Mutating a nanobody against a carrier domain-containing protein

The target is a carrier domain-containing protein from Gammaproteobacteria: MTDYQEYLDFLYSALAFQNKKQLVLSEDTALVADMGLSSLEVMEFIEKIEDHFDISIPLNILPDVNTIGDLAKKVRELNL

The starting binder is a nanobody, numbered sequentially along its chain: EVQLVESGGGLVQAGGSLRLSCVASGIISSTSLMAWYRQPPGNERDWVATIIRESANYADSVKGRFTVSRDNAKNTLYLQMNSLEPEDTATYYCWDQELQIWGQGTLVTVSS

Structure prediction before any mutation:
């Protein structure tokens, strides 16, 4: 079972290219509100996660996933 | 402040068709993901369809029967619903990802 911090670290790494504002990323960082990601960038990010963990992230959760931490928790649940 | 307003819901018999519209009161990014969700009476919200630019995706339960489309010049998202079934009964909501806003919903009731 992958530790929660390992999920966070992967998400931080996967966002490095899209972190144009060079924010110090944390689990409380919002993908849209703080980082300013477009829908395309968010969906590309989700695709990287799905490919890395070999999972499917259901679209039901999109409106509920706001921060990097929100997404990391969902990814961990799906990868168990 | 941008608002989304759904319309086109109503009562229809099984096998019938409806077309839902979602009109934005202001400018929506032409590249923002927009989506339809539905909430059946007494149940949790379900994903129905998404569209980003020209790429559409559908829940398995509606694939082949529903079509999402978008007219960026009119700031309008559409959902064409064909071959309606009683289990399609729900309040249908549109959602815009980049603005993080919901419409108020439009009720669709499919009777057998």
């Amino acid at each position: 079972m992958t530790d929660y911090q390992e999920y966070l670290d992967f998400l931080y790494s996967a966002l490095a290219f899209q972190n144009k504002k060079q924010l110090v990323l944390s689990e409380d960082t919002a993908l849209v509100a703080d980082m300013g990601l477009s829908s395309l960038e968010v969906m590309e990010f989700i695709e990287k996660i799905e490919d890395h963990f070999d999972i499917s992230i259901p679209l039901n959760i999109l409106p509920d996933v706001n921060t990097i931490g929100d997404l990391a928790k969902k990814v961990r649940e799906l990868n168990l | 402040e941008v608002q989304l307003v759904e319309s086109g819901g109503g009562l229809v018999q099984a096998g019938g068709s409806l077309r839902l519209s979602c009109v934005a009161s202001g400018i929506i990014s032409s590249t923002s993901l927009m989506a339809w969700y539905r909430q059946p009476p007494g149940n949790e919200r379900d994903w129905v369809a998404t569209i980003i630019r020209e790429s559409a995706n559908y829940a398995d339960s509606v694939k082949g029967r529903f079509t999402v489309s978008r007219d960026n010049a009119k700031n309008t998202l559409y959902l064409q619903m064909n071959s309606l079934e009683p289990e399609d009964t729900a309040t249908y909501y549109c959602w815009d990802q980049e603005l993080q806003i919901w419409g108020q919903g439009t009720l669709v009731t499919v009777s057998s």

Every structure and outcome here comes from computational prediction, and none has been confirmed by experiment.

The first design changes the binder's serine 32 to arginine and leucine 33 to methionine, both in CDR1. The predicted verdict is strongly destabilizing for binding. Originally, Ser32 grazes target Ser39, while Leu33 hydrogen-bonds to that serine through its backbone and rests against target Met43. The variant has no reliable pose, so its contacts cannot explain the loss.

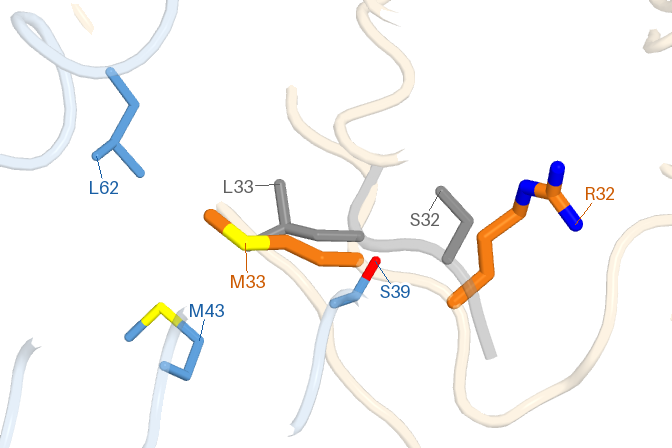
Leucine 33 to methionine and serine 32 to arginine near target Ser39, Met43 and Leu62, with old side chains gray, new ones orange and target residues blue. Dashes in these pictures mark polar contacts in a single prediction; the text follows the consensus of the predictions, so the two can differ.

With leucine 33 to phenylalanine and, in CDR2, threonine 50 to leucine, the nanobody is predicted to bind less strongly than the running best, still the starting sequence. Thr50 only brushes target Leu59. Both replacements add bulk and may crowd the interface, but their placement is uncertain.

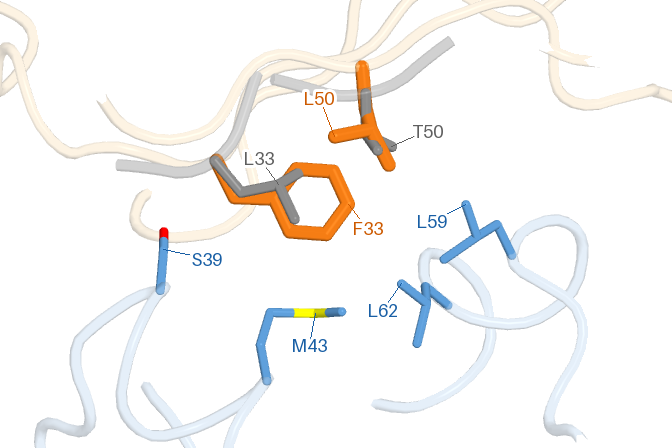
Leucine 33 to phenylalanine and threonine 50 to leucine, with target Ser39, Met43, Leu59 and Leu62.

Per the model, combining threonine 31 to isoleucine, leucine 33 to threonine and tryptophan 95 to tyrosine probably impairs recognition severely. Thr31 hardly reaches target Ser39, but Trp95 in CDR3 lies against target Leu62 and Pro63. Smaller side chains at 33 and 95 might cover less nonpolar surface, though no dependable pose confirms this.

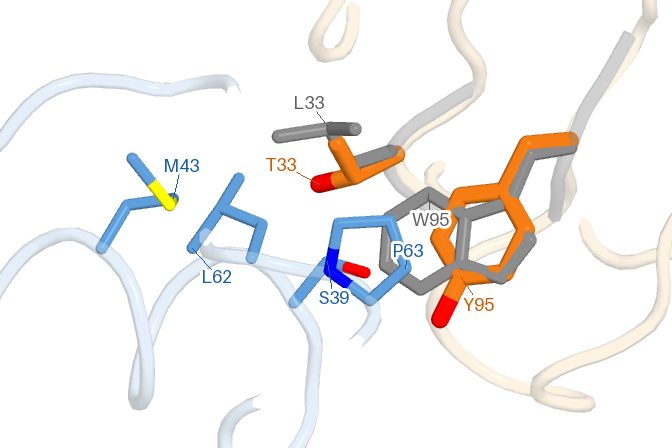
Leucine 33 to threonine and tryptophan 95 to tyrosine, laid onto the earlier pose, with target Ser39, Met43, Leu62 and Pro63.

Checked in silico, alanine 56 to glutamate, glutamate 98 to arginine and leucine 99 to alanine look like a major downgrade. Of the three original residues, only Glu98 in CDR3 holds steady contacts, touching target Ser38 and Ser39 and hydrogen-bonding to the latter's backbone. Arginine cannot accept such a bond, a possible reason the complex becomes uncertain.

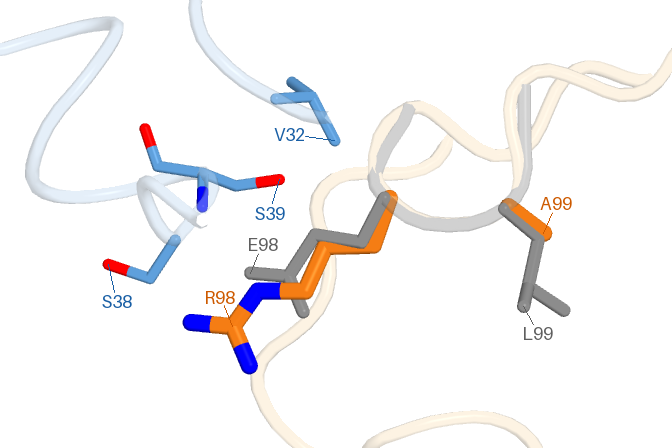
Glutamate 98 to arginine and leucine 99 to alanine, laid onto the earlier pose, with target Val32, Ser38 and Ser39.

Next come leucine 33 to valine and isoleucine 52 to proline. The computed verdict is heavily destabilizing for binding. Ile52 in CDR2 sits against target Ser39 and Leu40. Proline could distort that loop and valine shortens the reach toward target Met43, but no trustworthy pose distinguishes these possibilities.

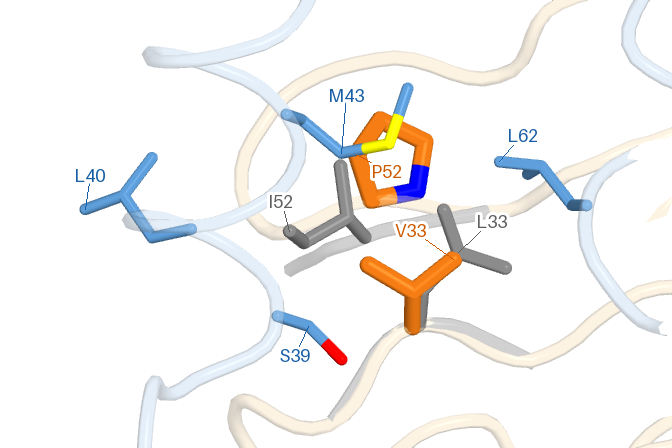
Leucine 33 to valine and isoleucine 52 to proline, laid onto the earlier pose, with target Ser39, Leu40, Met43 and Leu62.

The design carrying threonine 31 to aspartate and glutamate 98 to aspartate is predicted to bind more strongly than the running best. Asp31 now meets target Leu40. Asp98 keeps the hydrogen bond to the backbone of target Ser39 and adds one to its side chain, suggesting that a shorter acceptor fits well here.

Elsewhere, binder Arg53 reaches target Leu40 and binder Gln100 reaches target Val32. Binder Tyr37 shifts its hydrogen bond from the backbone of target Leu59 to that of Asn60, while binder Leu33 and Trp47 lose packing against target Met43 and Leu59, respectively. Neither mutation can be credited alone, and both are carried forward.

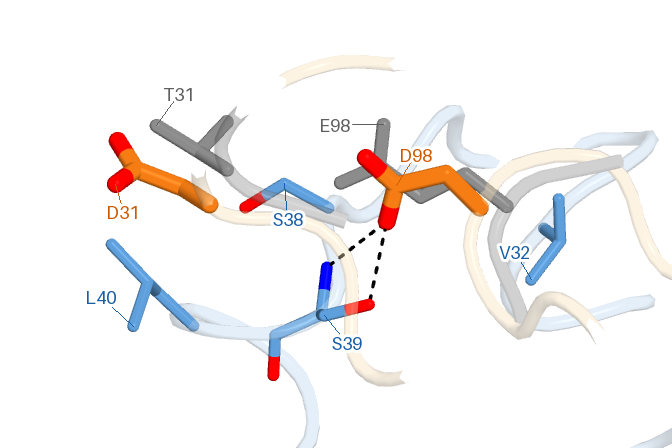
Glutamate 98 to aspartate and threonine 31 to aspartate, with target Val32, Ser38, Ser39 and Leu40.

According to the model, aspartate 31 to asparagine, serine 32 to arginine and glutamine 100 to leucine probably weaken recognition greatly. They alter the residues touching target Leu40, Ser39 and Val32, in that order. No convincing pose emerges, although Arg32 is a suspect shared with the first design.

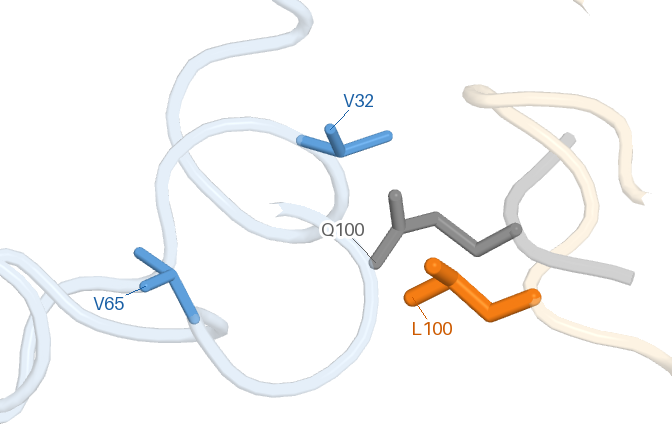
Glutamine 100 to leucine, laid onto the earlier pose, with target Val32 and Val65.

Tested computationally, serine 32 to glutamine with aspartate 98 to asparagine looks like a steep downgrade. Asp98 makes two hydrogen bonds to target Ser39, and an amide may reproduce them poorly at this length. The larger Gln32 could equally be responsible, and the pose is too uncertain to tell.

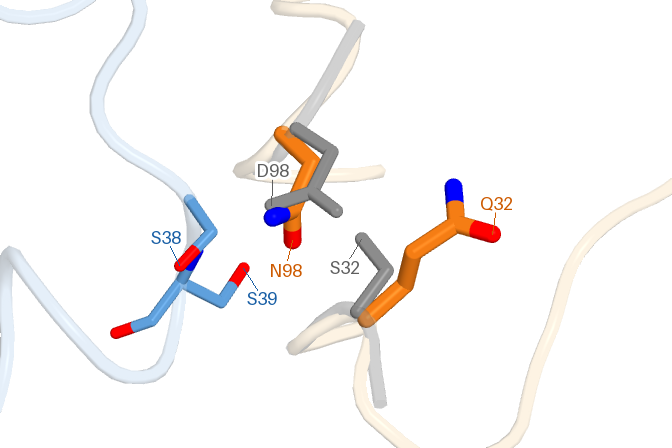
Aspartate 98 to asparagine and serine 32 to glutamine, laid onto the earlier pose, with target Ser38 and Ser39.

Another design pairs serine 32 to aspartate with leucine 33 to isoleucine. The predicted verdict is roughly neutral for binding. Asp32 turns a faint touch into a hydrogen bond with target Ser39. Ile33 keeps its backbone bond and packs against target Ser39, Met43 and Leu62. However, binder Asp31 and Arg53 both leave target Leu40, which may cancel the gains. The running best stays.

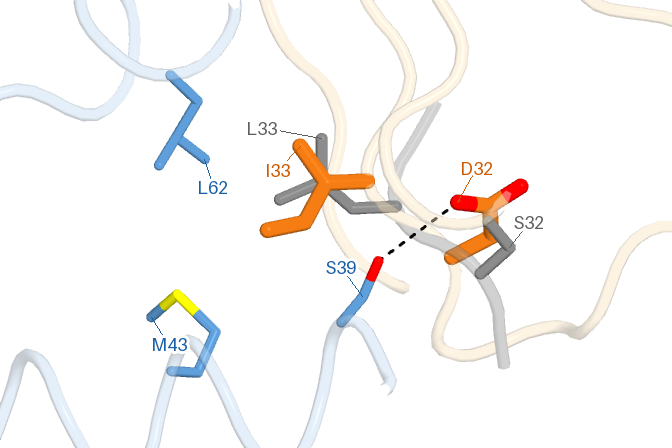
Leucine 33 to isoleucine and serine 32 to aspartate, with target Ser39, Met43 and Leu62.

With isoleucine 52 to valine, aspartate 98 to proline and glutamine 100 to lysine, modelled binding is much weaker than for the running best. The original residues contact target Ser38, Ser39 and Val32. No firm pose results, but proline has no polar side chain to replace Asp98's hydrogen bonds.

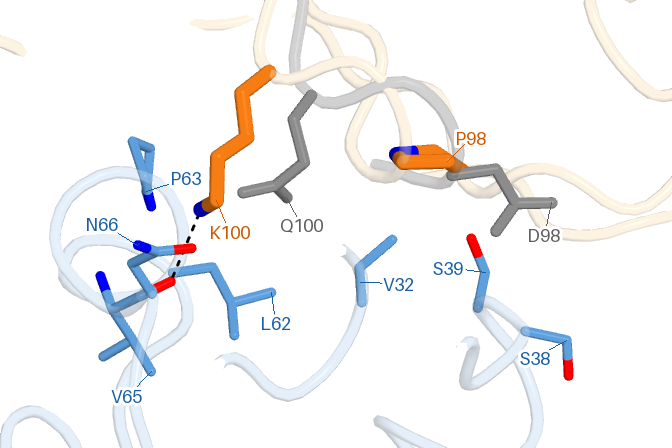
Glutamine 100 to lysine and aspartate 98 to proline, with target Val32, Ser38, Ser39 and Leu62 through Asn66.

Per the model, leucine 33 to valine plus aspartate 98 to isoleucine probably damages recognition badly. Both positions hydrogen-bond to target Ser39. Valine retains the backbone group that position 33 uses, whereas isoleucine removes the carboxylate at 98. That loss is a plausible cause, though no reliable pose supports it.

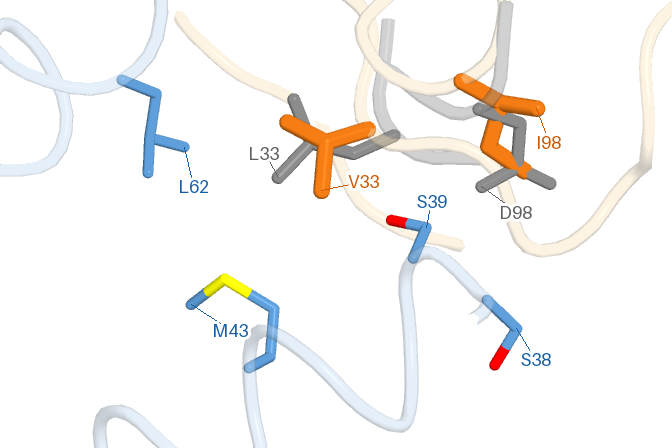
Leucine 33 to valine and aspartate 98 to isoleucine, with target Ser38, Ser39, Met43 and Leu62.

In silico, serine 32 to arginine with leucine 33 to isoleucine looks like a large downgrade. The pose is unresolved, but this design differs from the neutral Asp32 and Ile33 design only at position 32. Arginine therefore accounts for the gap, perhaps because it is too long or wrongly charged for the space beside target Ser39.

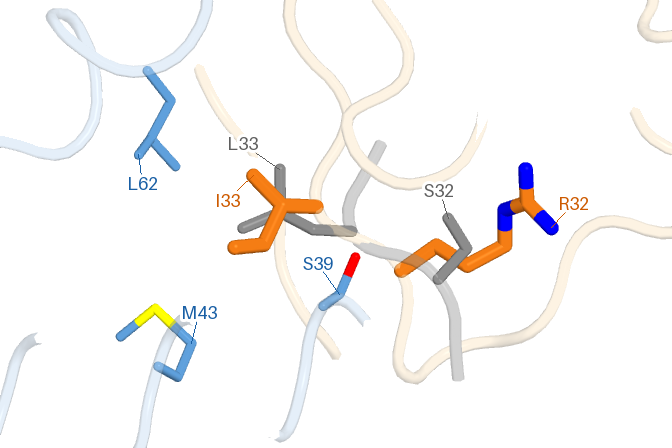
Leucine 33 to isoleucine and serine 32 to arginine, with target Ser39, Met43 and Leu62.

The next mutations are serine 32 to alanine and glutamine 100 to glutamate. The modelled verdict is sharply destabilizing for binding. One removes a hydroxyl near target Ser39, and the other puts a charge where the binder met nonpolar target Val32. Without a credible pose, the size of the loss remains unexplained.

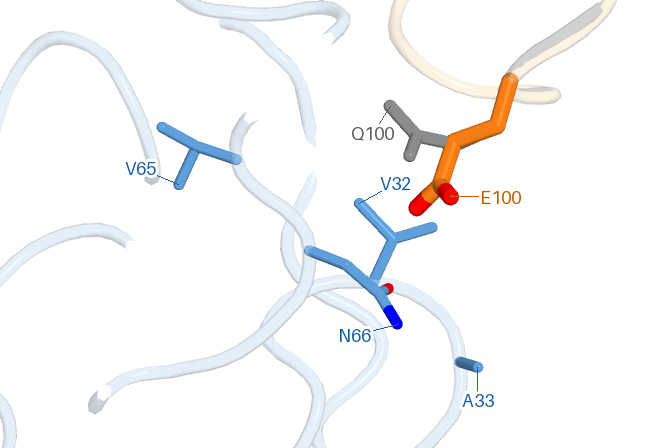
Glutamine 100 to glutamate, laid onto the earlier pose, with target Val32, Ala33, Val65 and Asn66.

The design with aspartate 98 to glutamine and glutamine 100 to phenylalanine is predicted to bind far more strongly than the running best. Gln98 still touches target Ser38 and hydrogen-bonds to Ser39, and now also bonds to the backbone of target Leu37. Unlike aspartate, its amide can donate as well as accept. Phe100 trades target Val32 for Pro63, Val65 and Asn66, a largely nonpolar patch that plausibly suits a ring.

Binder Leu33 regains target Met43, binder Tyr37 returns its bond to target Leu59, and binder Arg45 bonds to the backbone of target Asn60. The contacts with target Leu40 disappear. Both mutations enter the running best, their separate contributions unknown.

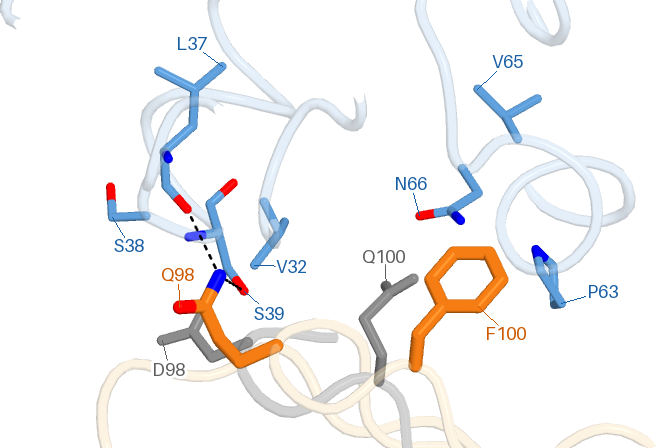
Aspartate 98 to glutamine and glutamine 100 to phenylalanine, with target Leu37, Ser38, Ser39, Pro63, Val65 and Asn66.

By the model's estimate, tryptophan 95 to leucine, glutamine 97 to serine and phenylalanine 100 to histidine probably impair recognition drastically. Trp95 and Phe100 both lean on target Pro63, and Gln97 hydrogen-bonds to target Ser39. Shrinking all three may strip away too much contact, though the variant cannot be placed with confidence.

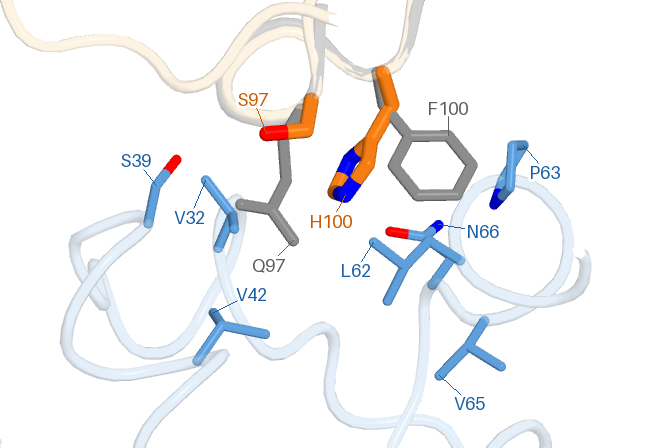
Phenylalanine 100 to histidine and glutamine 97 to serine, laid onto the earlier pose, with target Ser39, Val42, Pro63, Val65 and Asn66.

Checked by computation, serine 32 to threonine with phenylalanine 100 to threonine looks like a severe downgrade. No dependable pose forms. Threonine is probably too small to cover target Pro63, Val65 and Asn66 as the ring does, but the change beside target Ser39 may also contribute.

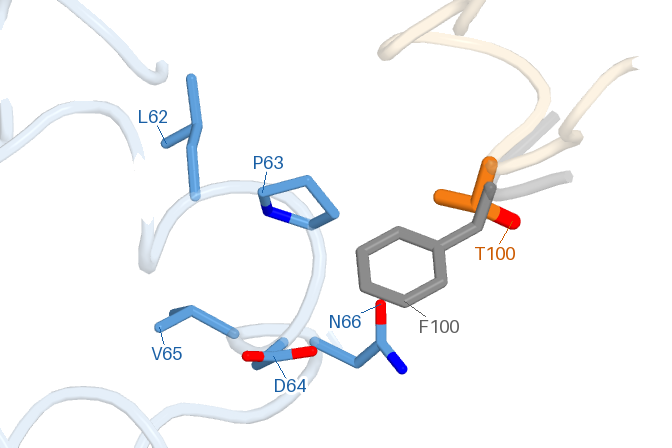
Phenylalanine 100 to threonine, with target Leu62 through Asn66.

A further design combines serine 30 to proline, alanine 56 to threonine and glutamine 97 to leucine. The predicted verdict is stabilizing for binding. Positions 30 and 56 make no lasting target contact before or after. Leu97 gives up a hydrogen bond to target Ser39 but still rests against it and adds target Val42. This nonpolar packing is the likeliest explanation, although the other mutations could act indirectly. All three are carried forward.

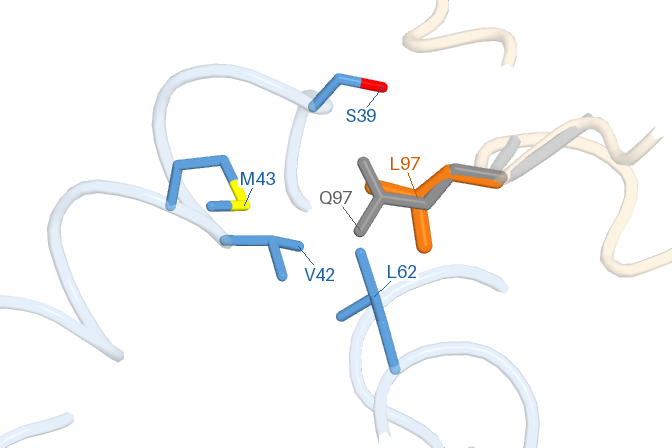
Glutamine 97 to leucine, with target Ser39, Val42, Met43 and Leu62.

With glutamine 98 to glutamate and phenylalanine 100 to glutamine, both returns to starting residues, the nanobody is expected to bind less strongly than the running best. Glu98 keeps the bonds to target Ser39 but loses the one to the Leu37 backbone, presumably because it cannot donate. Gln100 leaves target Pro63 and only skims Val32, Val65 and Asn66. Binder Leu97 shifts from target Ser39 to Leu62, and binder Ile52 picks up Ser39, apparently without compensating. Neither mutation is kept.

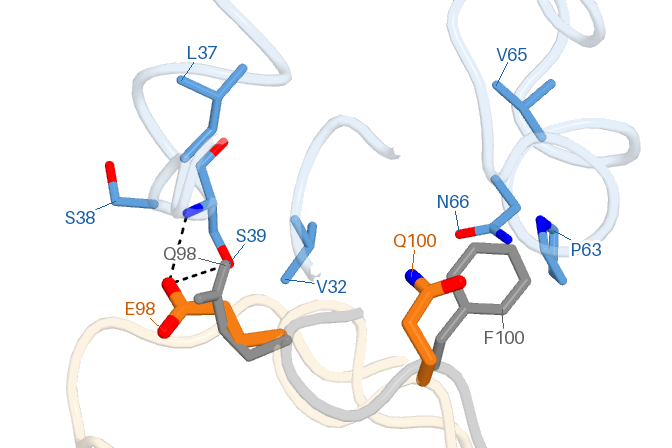
Glutamine 98 to glutamate and phenylalanine 100 to glutamine, with target Leu37, Ser38, Ser39, Pro63, Val65 and Asn66.

The overall best carries Pro30, Asp31, Thr56, Leu97, Gln98 and Phe100, and is predicted to bind far better than the start, with a confidently modelled interface: EVQLVESGGGLVQAGGSLRLSCVASGIISPDSLMAWYRQPPGNERDWVATIIRESTNYADSVKGRFTVSRDNAKNTLYLQMNSLEPEDTATYYCWDLQLFIWGQGTLVTVSS

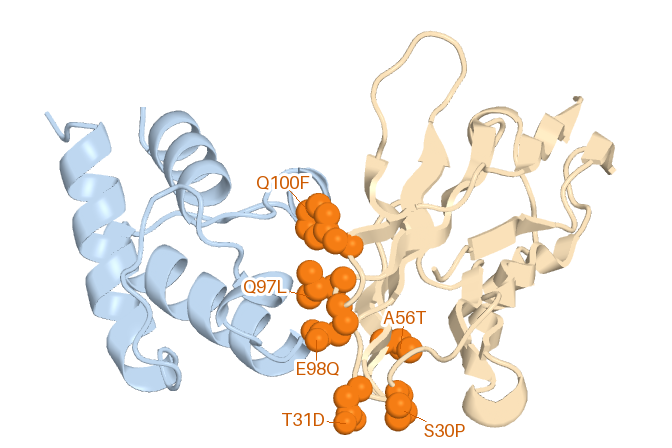
The final complex, with the target pale blue, the binder pale orange and side chains that differ from the start as orange spheres.

The predictions favor a binder that meets target Leu37, Ser38 and Ser39 with hydrogen bonds and covers the neighboring surface with nonpolar side chains. Binder position 98 suits a polar residue, with glutamine in the best design. Position 33 suits leucine or possibly isoleucine, its backbone bonded to target Ser39 and its side chain against Met43 and Leu62. Leucine at 97 reaches target Val42. Around target Pro63, the predictions favor aromatic residues at binder Tyr37, Trp95, Phe100 and Trp102, with framework Tyr37 and Trp47 also holding target Leu59 and Asn60.

The clearest thing to avoid is arginine at binder position 32, where only serine and aspartate appear in designs that hold up. Designs with nonpolar or positive residues at 98, or smaller side chains replacing Trp95 or Phe100, also fare poorly in the predictions, though always alongside other mutations.